User: The target is a ferredoxin from Archaea, possibly one domain of it, and the binder is an 82-residue minibinder.
Target sequence: MDKKEIFSRIKGMKDAKSNHKISSADSTGSTKAKYRIRYERDLCIGVAACVMSSPKYWEMDGEGKAILKQGREVSPGIFEIEISEEDYEESFGAAKECPVNCIHIINLETGEEII
Starting binder, the first template: QPPRRFSAKEMPNIFERSYRVFMRKLPELSRELIKEFFAANARAMLRNGVSDEEFLELGRELTKGNPEIYRIMLEGYREVRQ

Modelled complex:
Amino acid sequence: MDKKEIFSRIKGMKDAKSNHKISSADSTGSTKAKYRIRYERDLCIGVAACVMSSPKYWEMDGEGKAILKQGREVSPGIFEIEISEEDYEESFGAAKECPVNCIHIINLETGEEII
Amino acid sequence: QPPRRFSAKEMPNIFERSYRVFMRKLPELSRELIKEFFAANARAMLRNGVSDEEFLELGRELTKGNPEIYRIMLEGYREVRQ
């Protein structure tokens, strides 16, 4: 579908018909969910590295554990939310900086647990 | 009460690792997030057997040269001990 077109071939005029929307097609921006964050709350020791790295998705509760904002509890103690491509690098940073590895990211197209 | 995941000897290294993340993000953090960071780490260290004295000494060493951050660290610690 579309593809690599907008990004790889046109420059300069920033999509001269920028906004030339072929009606509905080009809504793919990076808003579609491409990854899933999985958070294992029981493993969290509360040092807030994730909050520092990604305050958009993380905050601390008053009991010393992180909260995944708007996350769904998919099983006891396991929370998930889907994120778009544009939030991947920030969320990967939050997962990487967790000293107990309680944050995982899954690629929704391949099913691979990246971290 | 909460389960202990690490020994008291391991916690200073964990706090220093968190502090390095904090320092990289510091220009973007509000005062409230800075305080929350220190409260979170004080709670984690105290729950895992680090004494108040050891936490405060490490916090003083880590914040050496930045008295405003040191004062915010003390505020975070005091919230944990209220």
The structures and the binding effects discussed here all come from computation; plausible as they are, none has been measured. Round 1 makes two changes to the binder, F6Y and S18T. What were the old residues doing?

Expert: F6 lies in the loop before the binder's first helix and packs against the target's I45 and V100. S18, in helix 1, packs on the target's V47. The pair is predicted to strengthen binding, so both changes enter the template. Y6 keeps the same two neighbors, while T18 holds V47 and adds the target's A49. The binder also shifts a little, and its M11 now packs on I45. Threonine's extra methyl group probably suits this nonpolar patch, though the two changes were never separated.

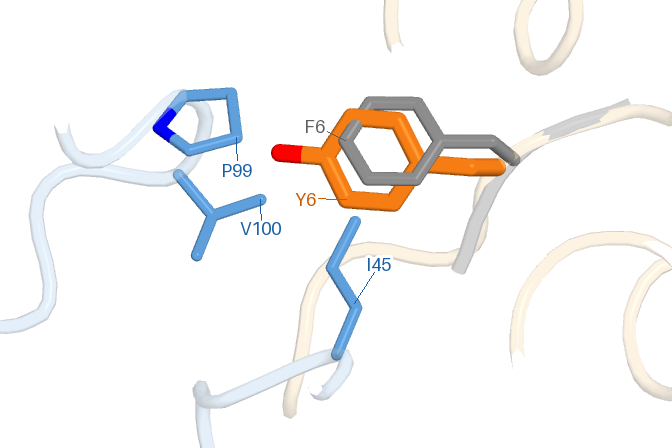
F6Y, with the old side chain in gray, the new one in orange and the target's I45, P99 and V100 in blue. Here and below, any dashes link polar atoms that lie close in one sampled model; the text goes by what most predictions agree on, which may be fewer bonds.

User: Round 2 tries V21Y in helix 1 and E36W in helix 2. What is at stake there?

Expert: V21 packs on the target's E97. E36 packs on the target's M60, and its side chain hydrogen-bonds to the backbone of that same residue. With both replaced, the modelled interface deteriorates badly, and the template stays as it was. The model no longer places the binder with any confidence, so there are no new contacts worth reading. Two much larger aromatic side chains may simply be too bulky for the space available, but which one does the harm is unknown.

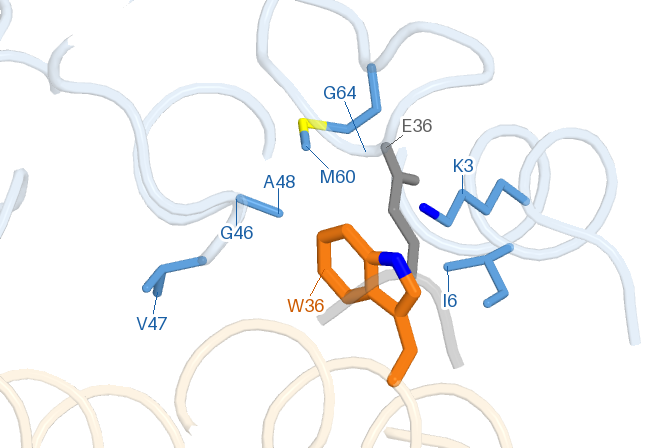
E36W, shown with the target's K3, I6, G46, V47, A48, M60 and G64.

User: Round 3 stays within helix 1: F22M and K25R. The second keeps the positive charge. Does the first residue matter to the target?

Expert: Only lightly, by its contacts: F22 grazes the target's M52. K25 does more, packing on M52 and S53. Together the changes are predicted to be strongly deleterious, and neither is kept. That is hard to read from the contacts, because several look like gains. M22 packs on M52, the side chain of R25 hydrogen-bonds to the backbone of M52 and S53, and the binder's I14 picks up the target's V47. R25 does give up its packing on M52, but that seems a small loss beside so large a drop. The contacts leave this result unexplained.

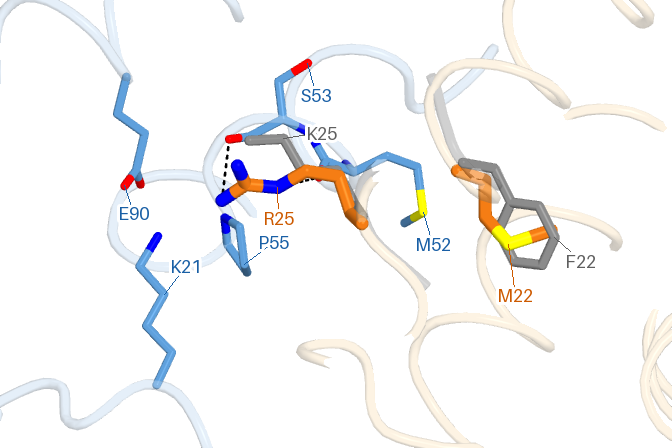
K25R and F22M, shown with the target's K21, M52, S53, P55 and E90.

User: Round 4 returns to position 36 with a different residue, E36M, and adds Y19F in helix 1. What would be given up?

Expert: At position 36, a side-chain hydrogen bond to the backbone of the target's M60, along with packing on that residue. Y19 has no lasting contact with the target. This time the modelled interface improves, and both changes join the template. M36 packs on the target's A48, V51 and M60, a wider footprint than the glutamate had. The likely reason is that an uncharged, nonpolar side chain is better matched to three nonpolar neighbors. F19 still touches nothing on the target, so any contribution from it would have to be indirect.

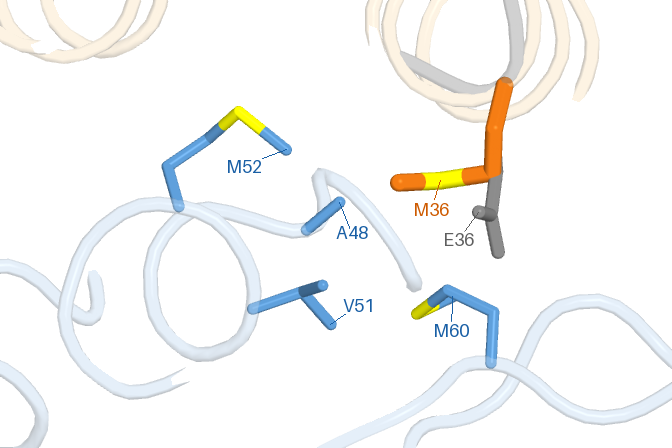
E36M, shown with the target's A48, V51, M52 and M60.

User: Round 5 puts two tyrosines into helix 2, E32Y and A40Y. Is either position in contact?

Expert: E32 isn't, to any steady degree. A40 sits close against the target, just brushing G46, A48 and M60. The double change is predicted to weaken binding severely, and the template is unchanged. Y40 does pack on M60, but M36 loses its own hold on that residue, and T18 lets go of the target's A49. One reading is that the large ring at position 40 crowds out its neighbor instead of adding to it. Y32 makes no steady contact, though its share in the loss can't be ruled out.

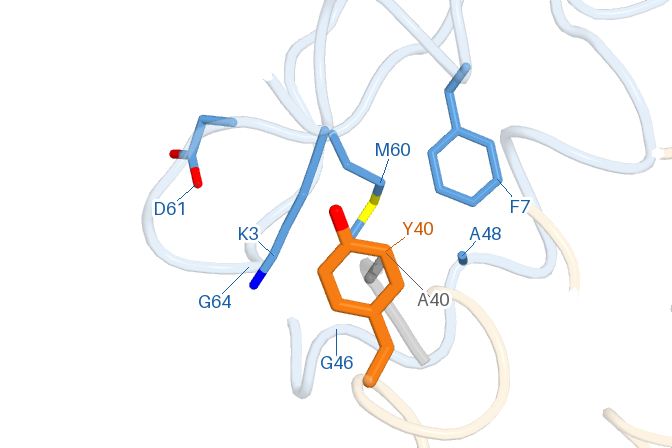
A40Y, shown with the target's K3, F7, G46, A48, M60, D61 and G64.

User: Round 6 tries something smaller at the same place, A40T, together with R24H in helix 1. What does R24 do?

Expert: It forms a salt bridge with the target's E97, while A40 makes the same light contacts as before. The variant ranks far lower than the template and is dropped. No trustworthy pose comes out of the model, so the new contacts can't be described. Histidine is shorter than arginine and mostly uncharged near neutral pH, so a weakened pairing with E97 is a fair guess. The threonine may be just as much to blame.

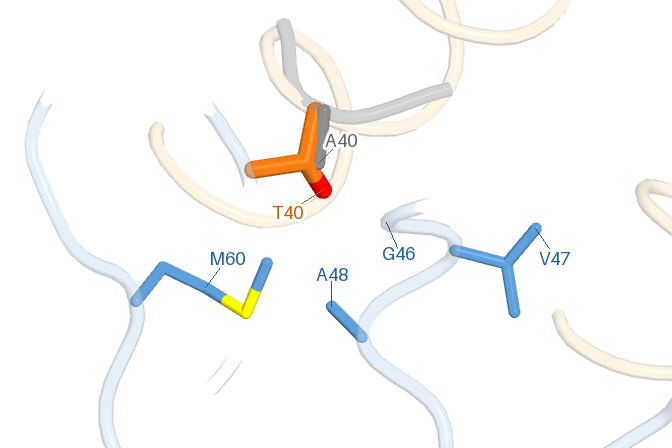
A40T, shown with the target's G46, V47, A48 and M60.

User: Round 7 makes one change, R43L in helix 2. Is that arginine in the interface?

Expert: At its edge: it skims the target's E63 and G64. Replacing it is predicted to be deleterious, plainly though not drastically, and R43 stays. The leucine finds new partners, packing on the target's K3 and F7 as the binder shifts, so contact isn't what is missing. What has gone is a positive charge close to the negatively charged E63, which may be worth more than the added packing.

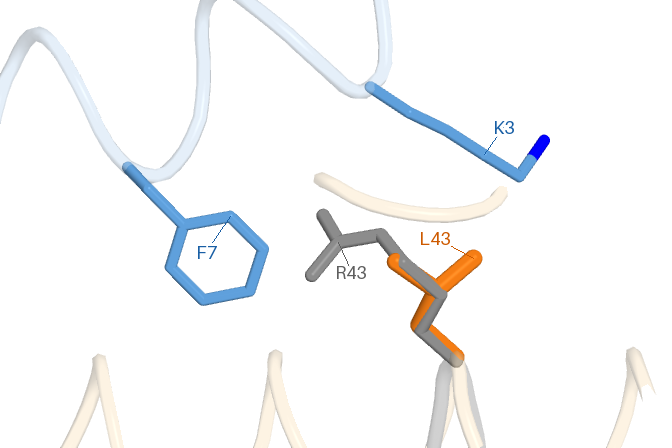
R43L, shown with the target's K3 and F7.

User: Round 8 is also a single change, F37Y in helix 2, which adds just a hydroxyl group. Where does that ring sit?

Expert: F37 packs on the target's M52. The predicted effect is neutral, so the template keeps its phenylalanine. Y37 packs on M52 as well, and the only listed loss is T18's contact with the target's A49. The aromatic ring is probably what counts here, with the hydroxyl neither helping nor hurting much.

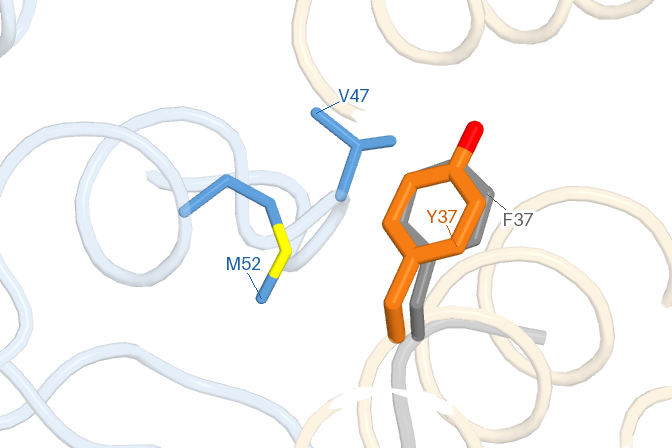
F37Y, shown with the target's V47 and M52.

User: Round 9 pairs L26P, in helix 1, with M36Q. How does a polar residue at position 36 compare with the methionine?

Expert: M36 packs on the target's A48, V51 and M60; L26 has no steady contact. With both changed, the modelled interface deteriorates sharply, and neither is carried forward. Q36 only grazes V51, and P26 only grazes the target's I10. Helix 1 loses much of its grip: R17 leaves P99, T18 leaves V47, and R24 gives up its salt bridge with E97. The binder's front end compensates in part, with Q1 packing on the target's N101, P2 hydrogen-bonding to N101 through its own backbone, and P3 packing on L43. Proline tends to disrupt helices, which would fit the losses along helix 1, but the glutamine came in at the same time and may share the blame.

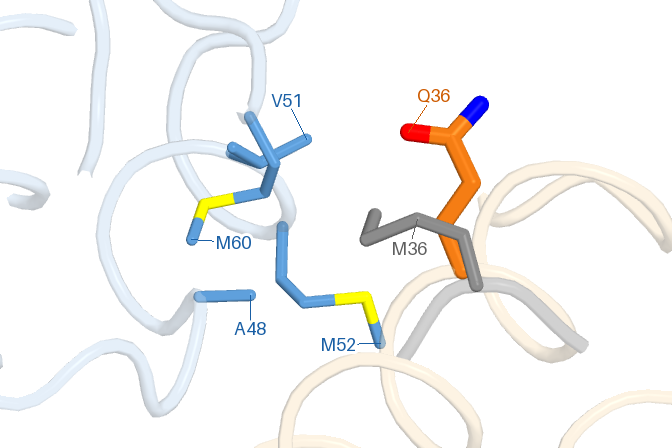
M36Q, shown with the target's A48, V51, M52 and M60.

User: Round 10 has P27W in helix 1 and A40I in helix 2. What did the old residues contribute?

Expert: P27 has no steady contact with the target, and A40 lightly touches G46, A48 and M60. The pair is predicted to weaken binding by a wide margin, leaving the template as it was. The pose is too uncertain to read. Isoleucine is nonpolar, like the surface it would face, so size may be the difficulty at position 40, but the tryptophan is an equally possible cause.

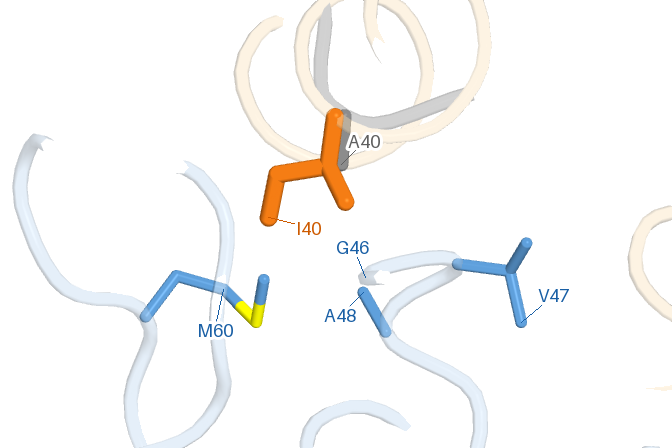
A40I, shown with the target's G46, V47, A48 and M60.

User: Round 11 changes P27 again, to glycine, and adds L29N in the loop between the helices. What does L29 hold?

Expert: It packs on the target's M52, while P27 still touches nothing steadily. This version ranks lower than the template and isn't kept. N29 stays packed on M52, and its side chain also hydrogen-bonds to that residue's backbone. Elsewhere V21 gains the target's A49 and F37 gains A48, while T18 loses A49. On contacts alone the variant looks no poorer. A polar side chain may suit the nonpolar M52 less well than leucine does, but P27G could equally be responsible.

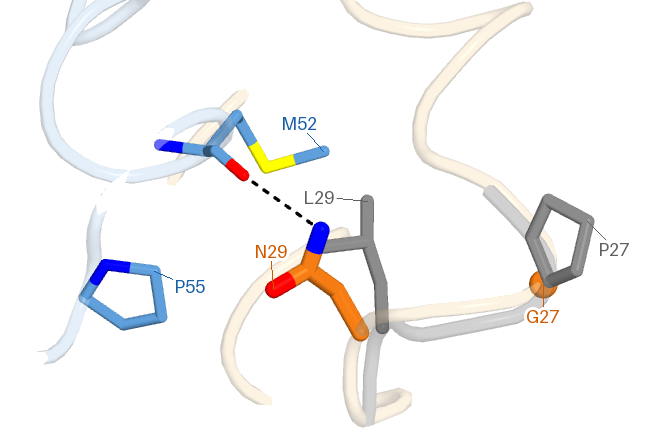
L29N and P27G, shown with the target's M52 and P55.

User: Round 12 is I14Q alone, in helix 1. What surrounds that isoleucine?

Expert: The target's I45 and P99, both nonpolar. The change is predicted to be severely deleterious, and I14 remains. The model loses confidence in the pose altogether. With nothing else altered, the loss belongs to this substitution: a polar amide is probably a poor replacement for a nonpolar side chain between two nonpolar neighbors.

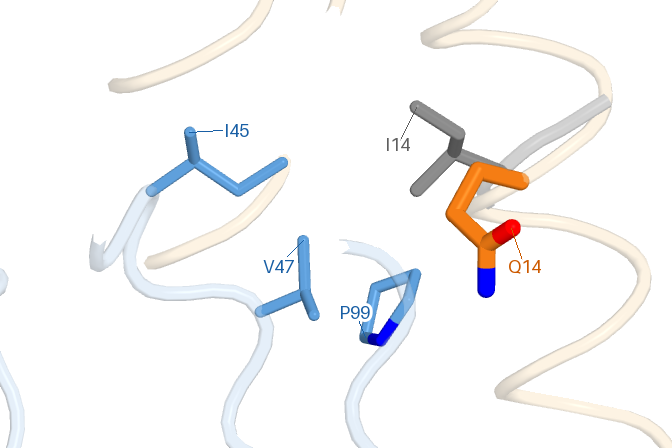
I14Q, shown with the target's I45, V47 and P99.

User: Round 13 is another single change, P12K, near the start of helix 1. Does P12 touch the target?

Expert: Not steadily. Even so, the modelled interface improves, and P12K joins the template. K12 makes no steady contact either; the binder just settles into a slightly different pose. The benefit must therefore be indirect, and the contacts don't show how it arises.

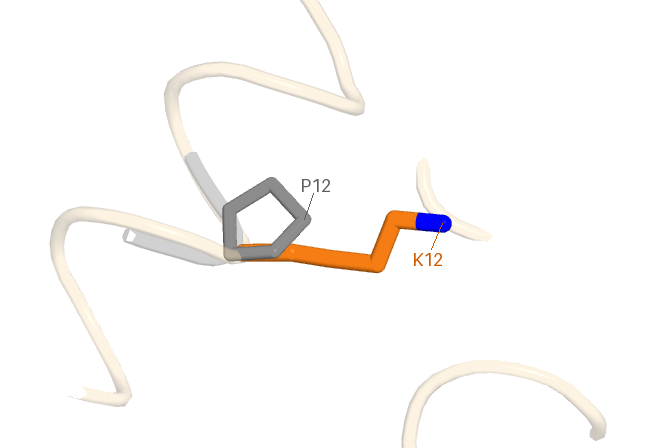
P12K, with no target residue close enough to be drawn.

User: Round 14 takes E16K in helix 1 and N48Q near the end of helix 2. Are these also away from the target?

Expert: Yes, neither old residue has a steady contact. The pair is predicted to be about neutral, so the template doesn't change. K16 stays clear of the target and Q48 just reaches I45. Two contacts disappear elsewhere, P3 with the target's D42 and K25 with S53, without moving the overall prediction much.

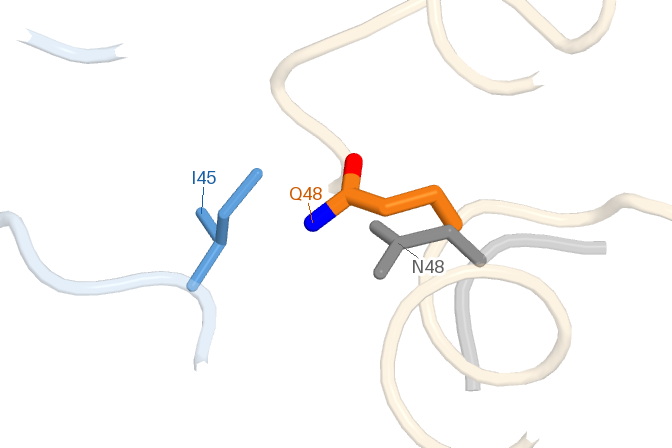
N48Q, shown with the target's I45.

User: Round 15 brings back F22M, now with L29F. Both old residues are near M52, aren't they?

Expert: They are: F22 brushes the target's M52 and L29 packs on it. The new combination is predicted to weaken binding, and the template stands. M22 and F29 both pack on M52, L33 joins them there, and I14 gains V47. In exchange, K25 loses M52 and P3 loses D42. Perhaps the larger ring at position 29 crowds K25 away from M52, but F22M is present too, and the two effects can't be told apart.

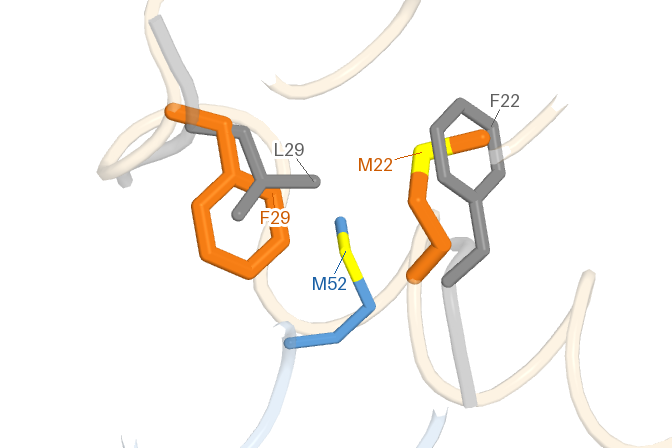
L29F and F22M, shown with the target's M52.

User: Round 16 shrinks the same phenylalanine, F22A, and enlarges a helix 2 residue, A44I. What does A44 touch?

Expert: It lightly touches the target's I45 and V47, while F22 grazes M52 as before. Together the changes rank far below the template, and neither is adopted. A22 packs on M52, and I44 still only brushes I45 and V47. Meanwhile M11 loses I45, and R47's side chain loses its hydrogen bond to the backbone of the target's E63. The bulkier isoleucine may push the helix out of place, though F22A could also be the cause.

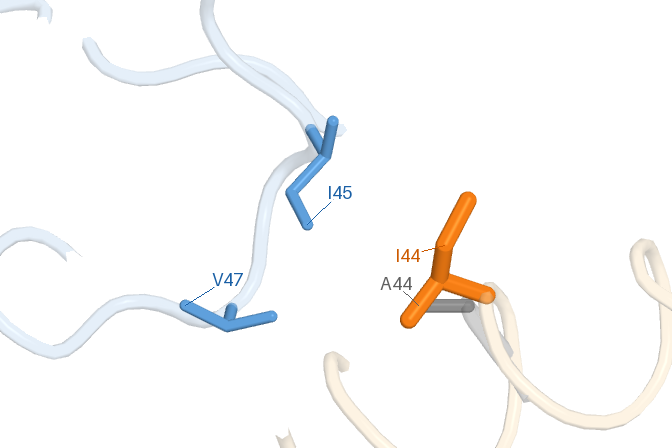
A44I, shown with the target's I45 and V47.

User: So which design is the overall best?

Expert: The template from round 13, which carries F6Y, P12K, S18T, Y19F and E36M. It is predicted to bind far better than the starting design, and its modelled pose is a confident one.
Final binder: QPPRRYSAKEMKNIFERTFRVFMRKLPELSRELIKMFFAANARAMLRNGVSDEEFLELGRELTKGNPEIYRIMLEGYREVRQ

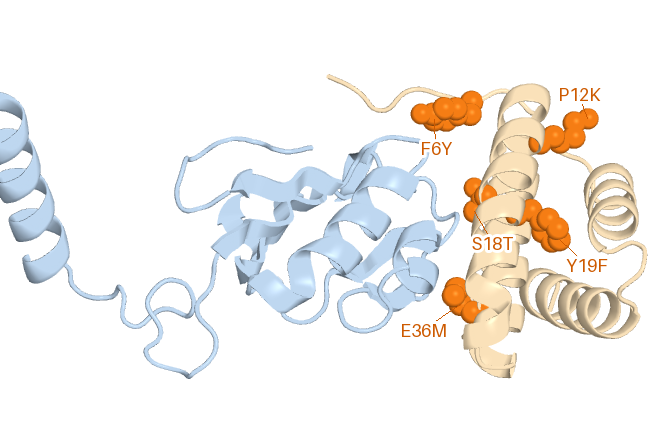
The whole complex, with the target in pale blue, the binder in pale orange and the side chains that differ from the start as orange spheres.

User: What does this target want from a binder?

Expert: The predictions favor a nonpolar core with a few well-placed polar contacts around it. I14 is the clearest case: it faces the target's I45 and P99, and glutamine alone ruins the modelled interface. Position 36 favors methionine, against A48, V51 and M60; glutamate ranks lower, and tryptophan and glutamine lower still, though each was tested alongside another change. Y6 and M11 add packing on I45, and T18 covers V47 and A49.

Around M52, position 37 accepts either phenylalanine or tyrosine. L29 looks best left as leucine, since both asparagine and phenylalanine came with losses, again in company. Keeping F22 is also the safer choice: methionine twice and alanine once appeared in weaker variants, never alone.

Space is tight where helix 2 runs close to the target. Tyrosine, threonine and isoleucine at position 40 all coincided with large losses, so a small alanine is favored there, with the reservation that every one had a partner. A44 may call for the same caution.

For charge, R24 pairs with the target's E97, and R43 near E63 is better kept than traded for leucine. N41 and R47 use their side chains to hydrogen-bond to the backbone of V47 and E63; neither was varied, so their worth is inferred from contacts alone. Finally, P12K shows that a position without steady contact can still matter in the prediction. What to avoid, then, is polar side chains in the nonpolar core, bulk at position 40, and the loss of positive charge facing E63 and, more tentatively, E97.